# An antibody Fv against a Selenomonadaceae helix-turn-helix protein

The binder covers a patch of helices and adjoining loops on a helix-turn-helix protein from Selenomonadaceae. The surface is chemically mixed: methionine, phenylalanine and aliphatic side chains lie among several acidic residues, a threonine and an arginine.

Target sequence: MANPYYQARLHAAERDTAFESRVSAGAMVGISSTRLYQIERGLQEPHRDELLIMAEVYEAPELLRYYCDMMCPVGRRLRELEEKRPLRE

Starting Fv: VH: EVQLVQSGAEVKKPGSSVKVSCKASGGSSSSPAISWVRQAPGQGLEWMGGILTFVGKTNYAQKFQGRVTITADESTSTAYMELSSLRSEDTAVYYCARPAKPGSAIWLGFASWGQGTLVTVSS VL: NFMLTQPHSVSESPGKTVTISCTRSSGSIGSNHVYWYQQRPGSAPTTVIYRNDERPSGVPDRFSGSIDSSSNSASLTISGLKTEDEADYYCQSFDPKNVSVVFGGGTKLTVL

Structure prediction before any mutation:
């Protein structure tokens, strides 16, 4: 699965082997390995603080854009409205 | 590069508290993480804990749990370490330290160290 | 927690090579990166080795780091010793189980 939180951790692991396991990575981002697994499987969404920590620790600022576009209620609604064609021109 | 500048030396009585500051400056004026490490006279380095400054999340070494409080003020790029219930054994130089770069986990390794703050606890 | 054990002191003559060991008490030395710090008397520590074997900018290439899984240890090797290398040296790693930084006890290097 191409989950962005999982991919960000794998990319971080290329730079530092401490990110290879969810136990170690979870400790560094302050998220239990179980919850991190569920986030990476798309079963749970990270909280705002967890997202900010993951983006910083994984060196993955793209997570911030992903959250704003896909996970944040405002961003989701905006994309839904933009995907509908306007009735007027 | 980021420089860490600490507050000056302090002399404290047993049972009191001390609060040491660590200001990040240069390059980026904020540091994403700050750790605190102490060194008693003639002894080795001992990690006390650290903070992710942008969210205020802390982790403390078991030995100091309940006595240490680490905080940060992002508006001034300053972190603080407060150690309470001081004993003579707490006489040490207290260092702040930061990771090398974004993406270094805040607890994995340090690139920069403050100059140290001597705290003397004496009756 | 695991412990990192270093010799209390080492000494060697100028121009020679010294190796300072850092042995991990439990779990694999390769599970978490090892960092090395130099501390001259009266000064703050400075970093001489990142992530097992990487040198920060400005650190001479006569400083090198390695790990050895068979002895479960890391090593700092200093070749071409100079009197300015006389300092205390600390290894450090991370314990993810306890979310803690672990330092070795330190090694005093004397250059005779």
């Amino acid at each position: 699965m191409a989950n962005p939180y999982y991919q960000a951790r794998l990319h971080a692991a290329e730079r530092d082997t401490a990110f290879e396991s969810r136990v170690s990575a979870g400790a560094m981002v302050g998220i239990s390995s179980t919850r991190l697994y569920q986030i990476e499987r798309g079963l749970q969404e990270p909280h705002r603080d967890e997202l900010l920590i993951m983006a910083e620790v994984y060196e993955a600022p793209e997570l911030l854009r992903y959250y704003c576009d896909m996970m944040c209620p405002v961003g989701r609604r905006l994309r839904e409205l933009e995907e509908k064609r306007p009735l007027r021109e | 590069e980021v420089q860490l500048v600490q507050s000056g030396a302090e002399v404290k009585k047993p049972g009191s508290s001390v609060k040491v500051s660590c200001k990040a400056s240069g390059g980026s004026s904020s540091s994403p993480a700050i750790s605190w490490v102490r060194q008693a006279p003639g002894q080795g380095l001992e990690w006390m804990g650290g903070i992710l400054t942008f969210v205020g999340k802390t982790n403390y070494a078991q030995k100091f749990q309940g006595r240490v409080t680490i905080t940060a003020d992002e508006s001034t790029s300053t972190a603080y370490m407060e150690l309470s219930s001081l004993r003579s054994e707490d006489t040490a130089v207290y260092y702040c330290a930061r990771p090398a770069k974004p993406g270094s986990a805040i607890w994995l390794g340090f690139a920069s160290w403050g100059q140290g703050t001597l705290v003397t606890v004496s009756s | 927690n695991f412990m990192l054990t270093q010799p209390h002191s080492v000494s060697e003559s100028p121009g020679k090579t010294v190796t300072i060991s850092c042995t991990r008490s439990s779990g694999s030395i390769g599970s978490n990166h090892v960092y090395w710090y130099q501390q001259r008397p009266g000064s703050a520590p400075t970093t001489v080795i990142y992530r097992n074997d990487e040198r920060p900018s400005g650190v001479p290439d006569r400083f090198s780091g390695s790990i050895d899984s068979s002895s479960n240890s890391a090593s700092l090797t200093i070749s071409g010793l100079k009197t300015e290398d006389e300092a205390d040296y600390y290894c450090q790693s991370f314990d993810p189980k306890n979310v803690s930084v672990v330092f070795g006890g330190g090694t005093k290097l004397t250059v005779l």

Every statement about binding here, structures and outcomes alike, comes from computation rather than experiment. Residues are numbered sequentially along each chain; those of the antibody are marked heavy-chain or light-chain, and all others belong to the target. Each step is compared with the baseline, the best design up to that point.

1. Heavy-chain Val55His in CDR-H2 and heavy-chain Ser104Asn in CDR-H3 are together predicted to strengthen binding. The starting Fv cannot be placed reliably on the target, whereas this variant settles with the histidine against Gly30 and Glu50. The asparagine finds no consistent partner. A polar ring plausibly suits this acidic neighbourhood better than valine does, but the step cannot apportion the credit. Both substitutions enter the baseline.

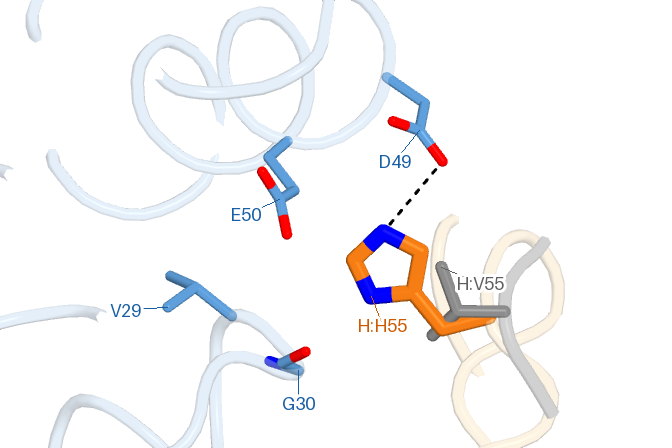
Heavy-chain Val55His near Val29, Gly30, Asp49 and Glu50, with the old binder laid onto the new pose, the old side chain gray, the new one orange and target residues blue. Here and below, any dashes link polar atoms that lie close in one sampled model; a bond that most other predictions lack is treated as absent in the text.

2. With heavy-chain Ala105Phe in CDR-H3, predicted affinity is lower. The alanine grazes Met28 and Val57, while the phenylalanine rests against Phe19 instead. Pairing aromatic rings is often favorable, but here the added bulk may fit poorly between loop and target. Alanine stays.

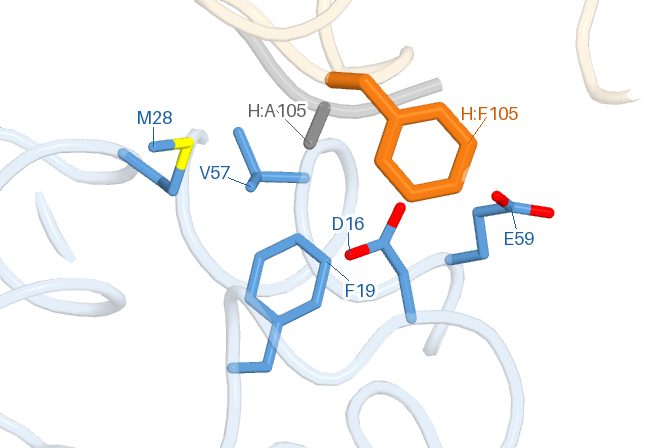
Heavy-chain Ala105Phe with Asp16, Phe19, Met28, Val57 and Glu59 of the target.

3. Light-chain Asn32Leu in CDR-L1 underperforms badly in silico. The asparagine forms hydrogen bonds to Asp16 and Thr17, and with leucine the Fv has no dependable placement. Leucine is similar in size but its side chain cannot form hydrogen bonds, which suggests that the amide is what matters. The baseline stands.

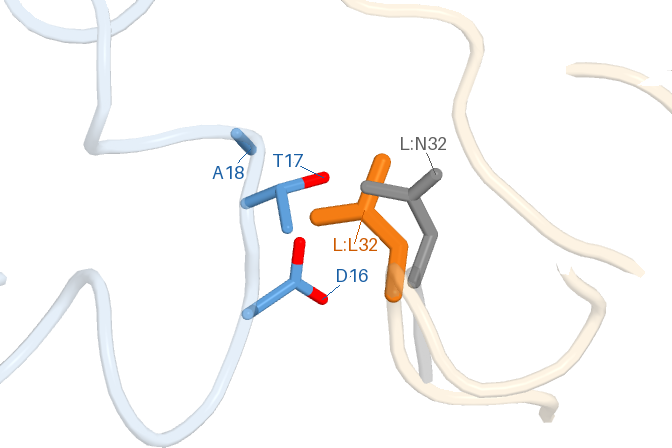
Light-chain Asn32Leu, laid onto the baseline pose beside Asp16, Thr17 and Ala18.

4. Heavy-chain Pro32Gly in CDR-H1, combined with heavy-chain Leu108Ser in CDR-H3, is predicted to weaken binding. The proline brushes Glu56 and the leucine lies against Phe19 and Met28; neither replacement keeps a lasting contact. Heavy-chain Leu52 also leaves Val29, and light-chain His33 loses its packing and hydrogen bond with Arg15. Reduced hydrophobic cover and a more flexible loop are both possible causes. Neither substitution is kept.

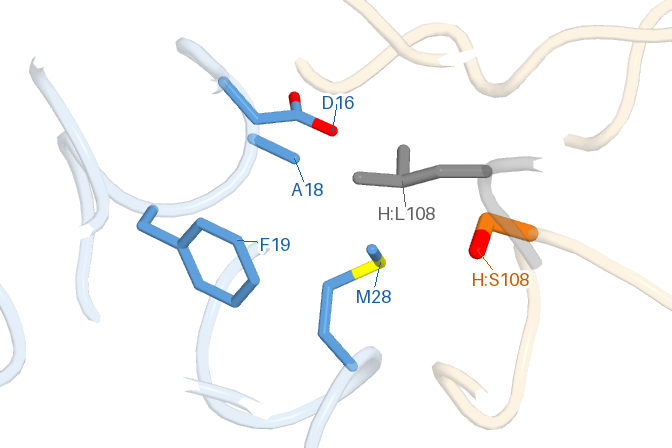
Heavy-chain Leu108Ser with Asp16, Ala18, Phe19 and Met28 of the target.

5. The pair heavy-chain Ser28Thr in CDR-H1 and heavy-chain Trp107Phe in CDR-H3 outperforms the baseline in silico. Neither the serine nor the threonine engages the target. The tryptophan meets Met28 and donates a hydrogen bond to the Ala27 backbone; phenylalanine gives up that bond and sits against both residues. The smaller ring may fit this nonpolar spot more closely, although an indirect contribution from the threonine cannot be excluded. Both are carried forward.

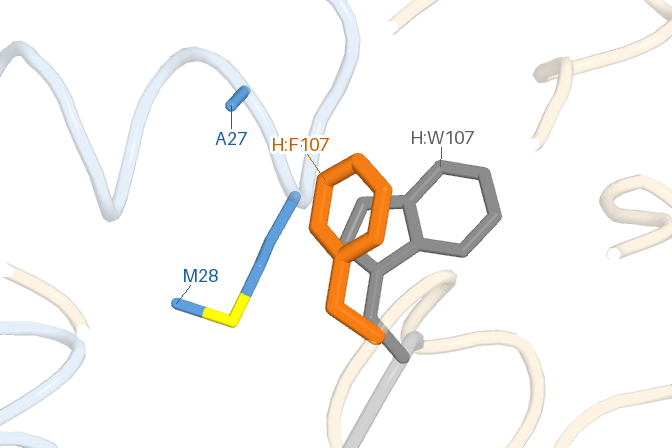
Heavy-chain Trp107Phe beside Ala27 and Met28.

6. Heavy-chain Ile106Pro in CDR-H3 is predicted to stabilize the complex greatly. Both side chains contact Met28, so the local partner does not explain the gain. Elsewhere, heavy-chain Leu108 reaches Asp16, heavy-chain Lys57 leaves Gly30, and light-chain Arg51 moves near the like-charged Arg15. Because proline restricts the backbone, a reasonable inference is that it holds the loop in a shape suited to the target. It joins the baseline.

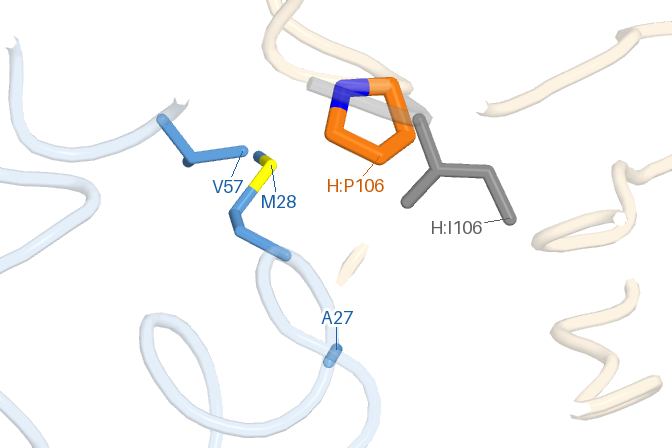
Heavy-chain Ile106Pro with Ala27, Met28 and Val57 of the target.

7. When heavy-chain Ile34Val in CDR-H1 accompanies heavy-chain Leu108Ser, predicted affinity is much lower. The first site has no regular target contact in either form. At the second, leucine's packing against Asp16, Phe19 and Met28 dwindles to a faint touch on Asp16 and Met28. Heavy-chain Ala105 closes on Phe19 and Met28, but heavy-chain Asn104 loses the hydrogen bond it makes to Glu56 in the baseline. The serine, shared with step 4, is the likelier cause, though neither step isolates it. The pair is discarded.

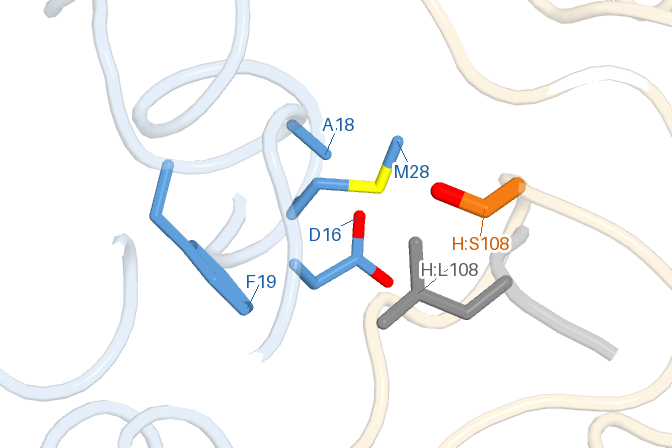
Heavy-chain Leu108Ser shown among Asp16, Ala18, Phe19 and Met28.

8. Heavy-chain Pro106Val with heavy-chain Leu108Asp is predicted to destabilize the complex severely. In the baseline both CDR-H3 residues cover Met28, and the leucine also meets Asp16 and Phe19; the variant has no well-defined binding mode. Valine removes the proline's constraint, while aspartate would bring a charge to nonpolar side chains and another carboxylate. Either could be responsible, and neither is retained.

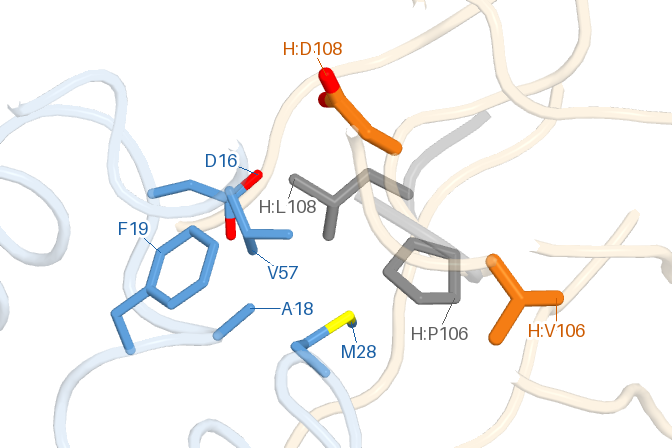
Heavy-chain Leu108Asp and Pro106Val, laid onto the baseline pose with target residues Asp16, Ala18, Phe19, Met28 and Val57.

9. Heavy-chain Ala105Asp and light-chain Arg51Asp, the latter in CDR-L2, are predicted to weaken binding sharply. The alanine lies at the edge of Phe19, Met28 and Val57, and the arginine, though close to Arg15, forms a salt bridge with Glu59. The variant cannot be positioned with confidence. Any attraction to Arg15 may be outweighed by repulsion from Glu59 or by the cost of burying a carboxylate in the nonpolar patch. The baseline is unchanged.

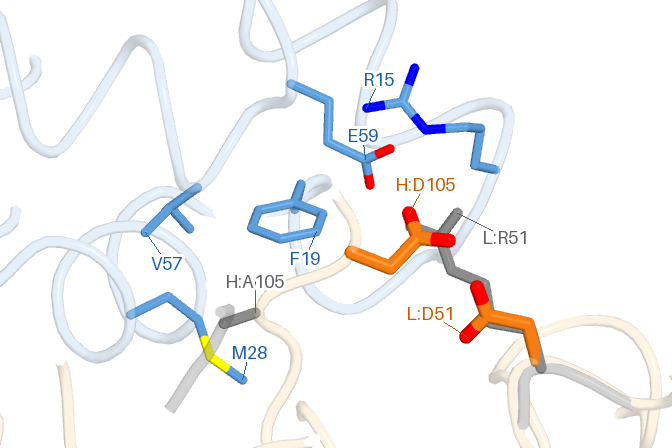
Heavy-chain Ala105Asp and light-chain Arg51Asp, laid onto the baseline pose with Arg15, Phe19, Met28, Val57 and Glu59.

10. A variant carrying heavy-chain Pro106Leu and, in CDR-L3, light-chain Phe94Pro underperforms by a wide margin in silico. The original proline contacts Met28 and the phenylalanine spans Ala18 and Met28, but no reliable arrangement survives the change. The methionine's cover is probably disturbed from both chains at once, and both loops may change shape. Both substitutions are dropped.

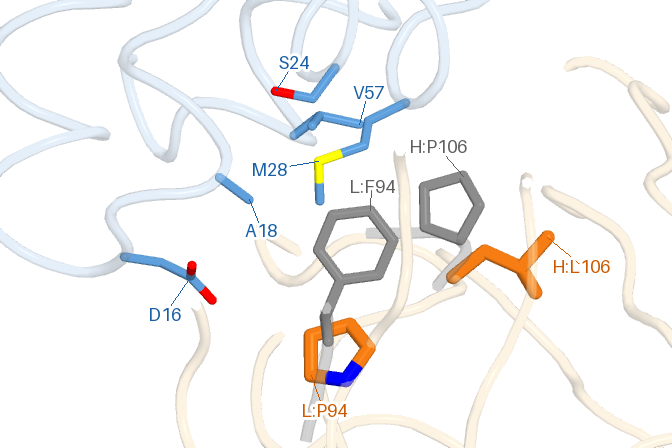
Light-chain Phe94Pro and heavy-chain Pro106Leu with Asp16, Ala18, Ser24, Met28 and Val57 of the target.

11. Heavy-chain Asn104Ser restores the starting residue, and predicted affinity is lower. Asparagine lies against Glu56 and hydrogen-bonds to it, whereas serine, presumably too short, holds no contact. Heavy-chain Pro106 gains Val57, but other heavy-chain contacts with Val29, Ile53 and Glu59 lapse. This single reversion supports the asparagine from step 1 in the present context, and it remains.

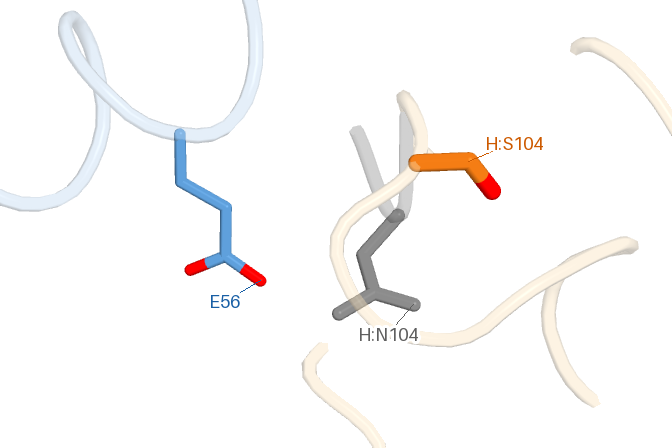
Heavy-chain Asn104Ser beside Glu56.

12. Light-chain Asn32Thr is predicted to destabilize the complex markedly. Hydrogen bonds to Asp16 and Thr17 give way to simple contact with Asp16. Heavy-chain Pro102 also parts from Glu59, and heavy-chain Leu108 from Asp16. Read with step 3, this implies that neither similar size nor polarity is enough, and that the site needs the reach and geometry of the amide. Asparagine is kept.

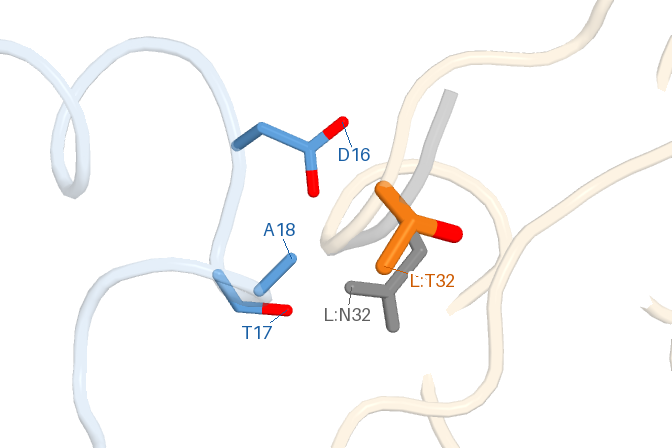
Light-chain Asn32Thr with Asp16, Thr17 and Ala18 of the target.

13. For heavy-chain Phe54Arg in CDR-H2 plus heavy-chain Phe107Glu in CDR-H3, predicted affinity is far lower. The two rings rest on Ile53 and Met28 respectively, and without them the Fv finds no settled position. Charged groups are costly to strip of water and probably make poor partners for these hydrophobic residues, although the two effects cannot be separated. Both phenylalanines stay.

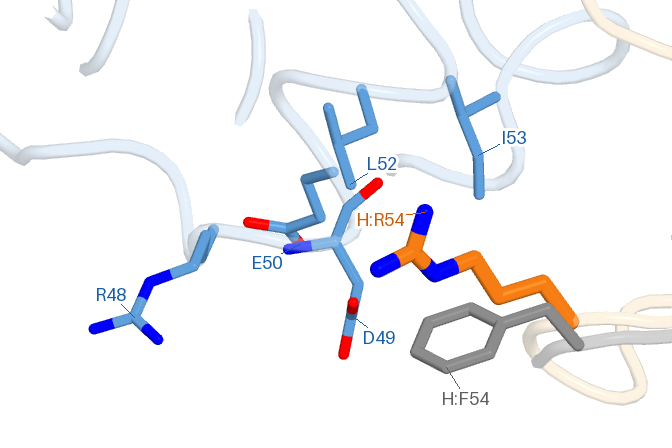
Heavy-chain Phe54Arg, laid onto the baseline pose with target residues Arg48, Asp49, Glu50, Leu52 and Ile53.

14. Heavy-chain Phe54Tyr and heavy-chain His55Arg leave predicted affinity essentially unchanged. Tyrosine preserves the ring's contact with Ile53 and adds Asp49. Arginine trades the histidine's contacts with Gly30 and Ile53 for a salt bridge to Glu50, while heavy-chain Lys57 takes up Gly30. Gains and losses appear to cancel, and the baseline is not replaced.

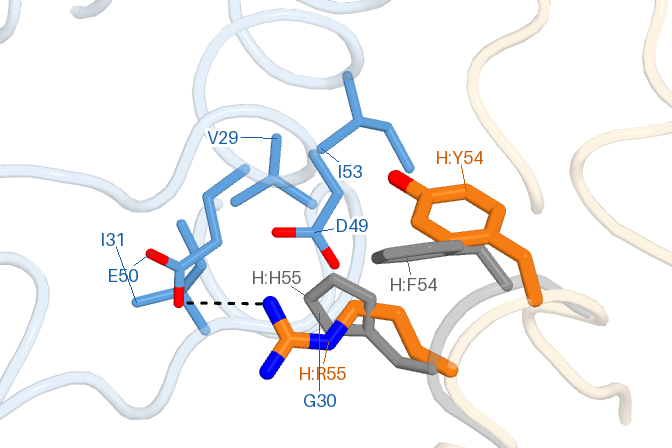
Heavy-chain His55Arg and Phe54Tyr with target residues Val29, Gly30, Ile31, Asp49, Glu50 and Ile53.

15. The reversion heavy-chain His55Val is predicted to weaken binding greatly. Histidine fits against Gly30 and Ile53, whereas valine only skims Gly30 and Asp49. CDR-H3 also loses its hydrogen bond to Glu56 and contacts with Asp16 and Glu59, despite gaining Val57. Since the arginine of step 14 is tolerated alongside tyrosine, a longer, polar side chain here may help seat the whole Fv. Histidine is retained.

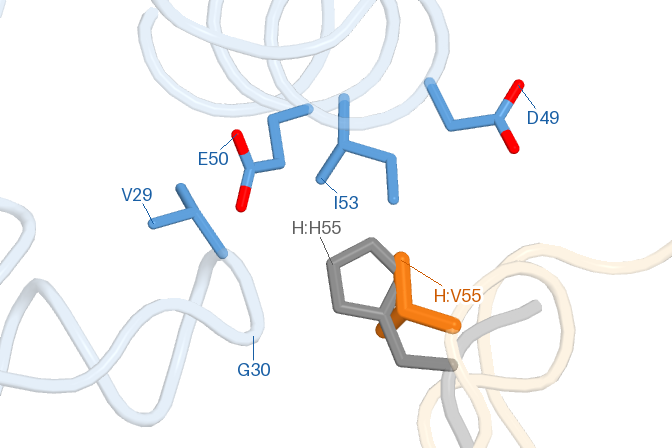
Heavy-chain His55Val with Val29, Gly30, Asp49, Glu50 and Ile53 of the target.

The best design overall is the baseline reached in step 6, with the heavy-chain substitutions Ser28Thr, Val55His, Ser104Asn, Ile106Pro and Trp107Phe. It far outperforms the starting Fv in silico, and its interface is modelled with confidence.

Final Fv: VH: EVQLVQSGAEVKKPGSSVKVSCKASGGTSSSPAISWVRQAPGQGLEWMGGILTFHGKTNYAQKFQGRVTITADESTSTAYMELSSLRSEDTAVYYCARPAKPGNAPFLGFASWGQGTLVTVSS VL: NFMLTQPHSVSESPGKTVTISCTRSSGSIGSNHVYWYQQRPGSAPTTVIYRNDERPSGVPDRFSGSIDSSSNSASLTISGLKTEDEADYYCQSFDPKNVSVVFGGGTKLTVL

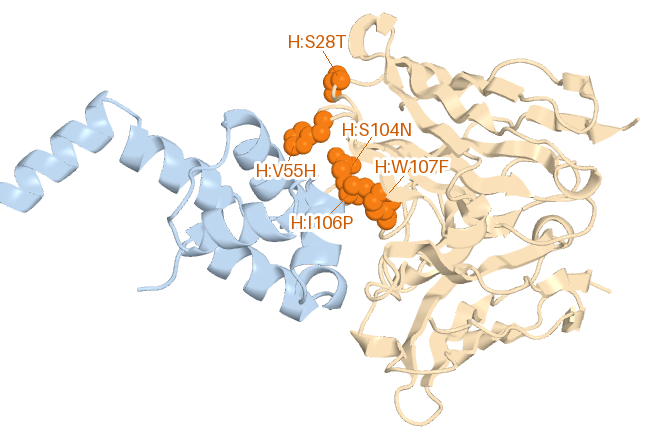
The whole final complex, with the target pale blue, the binder pale orange and side chains that differ from the start as orange spheres.

The predictions favor a binder that surrounds Met28 with nonpolar side chains: heavy-chain Pro106, Phe107 and Leu108, together with light-chain Phe94. Only the proline's benefit is seen in isolation; the others are inferred from paired substitutions. At neighbouring heavy-chain position 105, small alanine is preferred to phenylalanine.

Around this core, the predictions favor well-placed amides, with light-chain Asn32 bonding to Asp16 and Thr17, and heavy-chain Asn104 to Glu56. Light-chain Ser31 and His33 add hydrogen bonds along the target's Arg15 to Thr17 stretch, and light-chain Arg51 pairs with Glu59. In CDR-H2, the favored arrangement is an aromatic ring at heavy-chain position 54 against Ile53, followed by histidine, with tyrosine followed by arginine a comparable alternative. The changes to avoid, on this computed evidence, are charges facing the hydrophobic patch, short side chains at heavy-chain positions 55 and 108, loss of heavy-chain Pro106, and replacement of either hydrogen-bonding asparagine.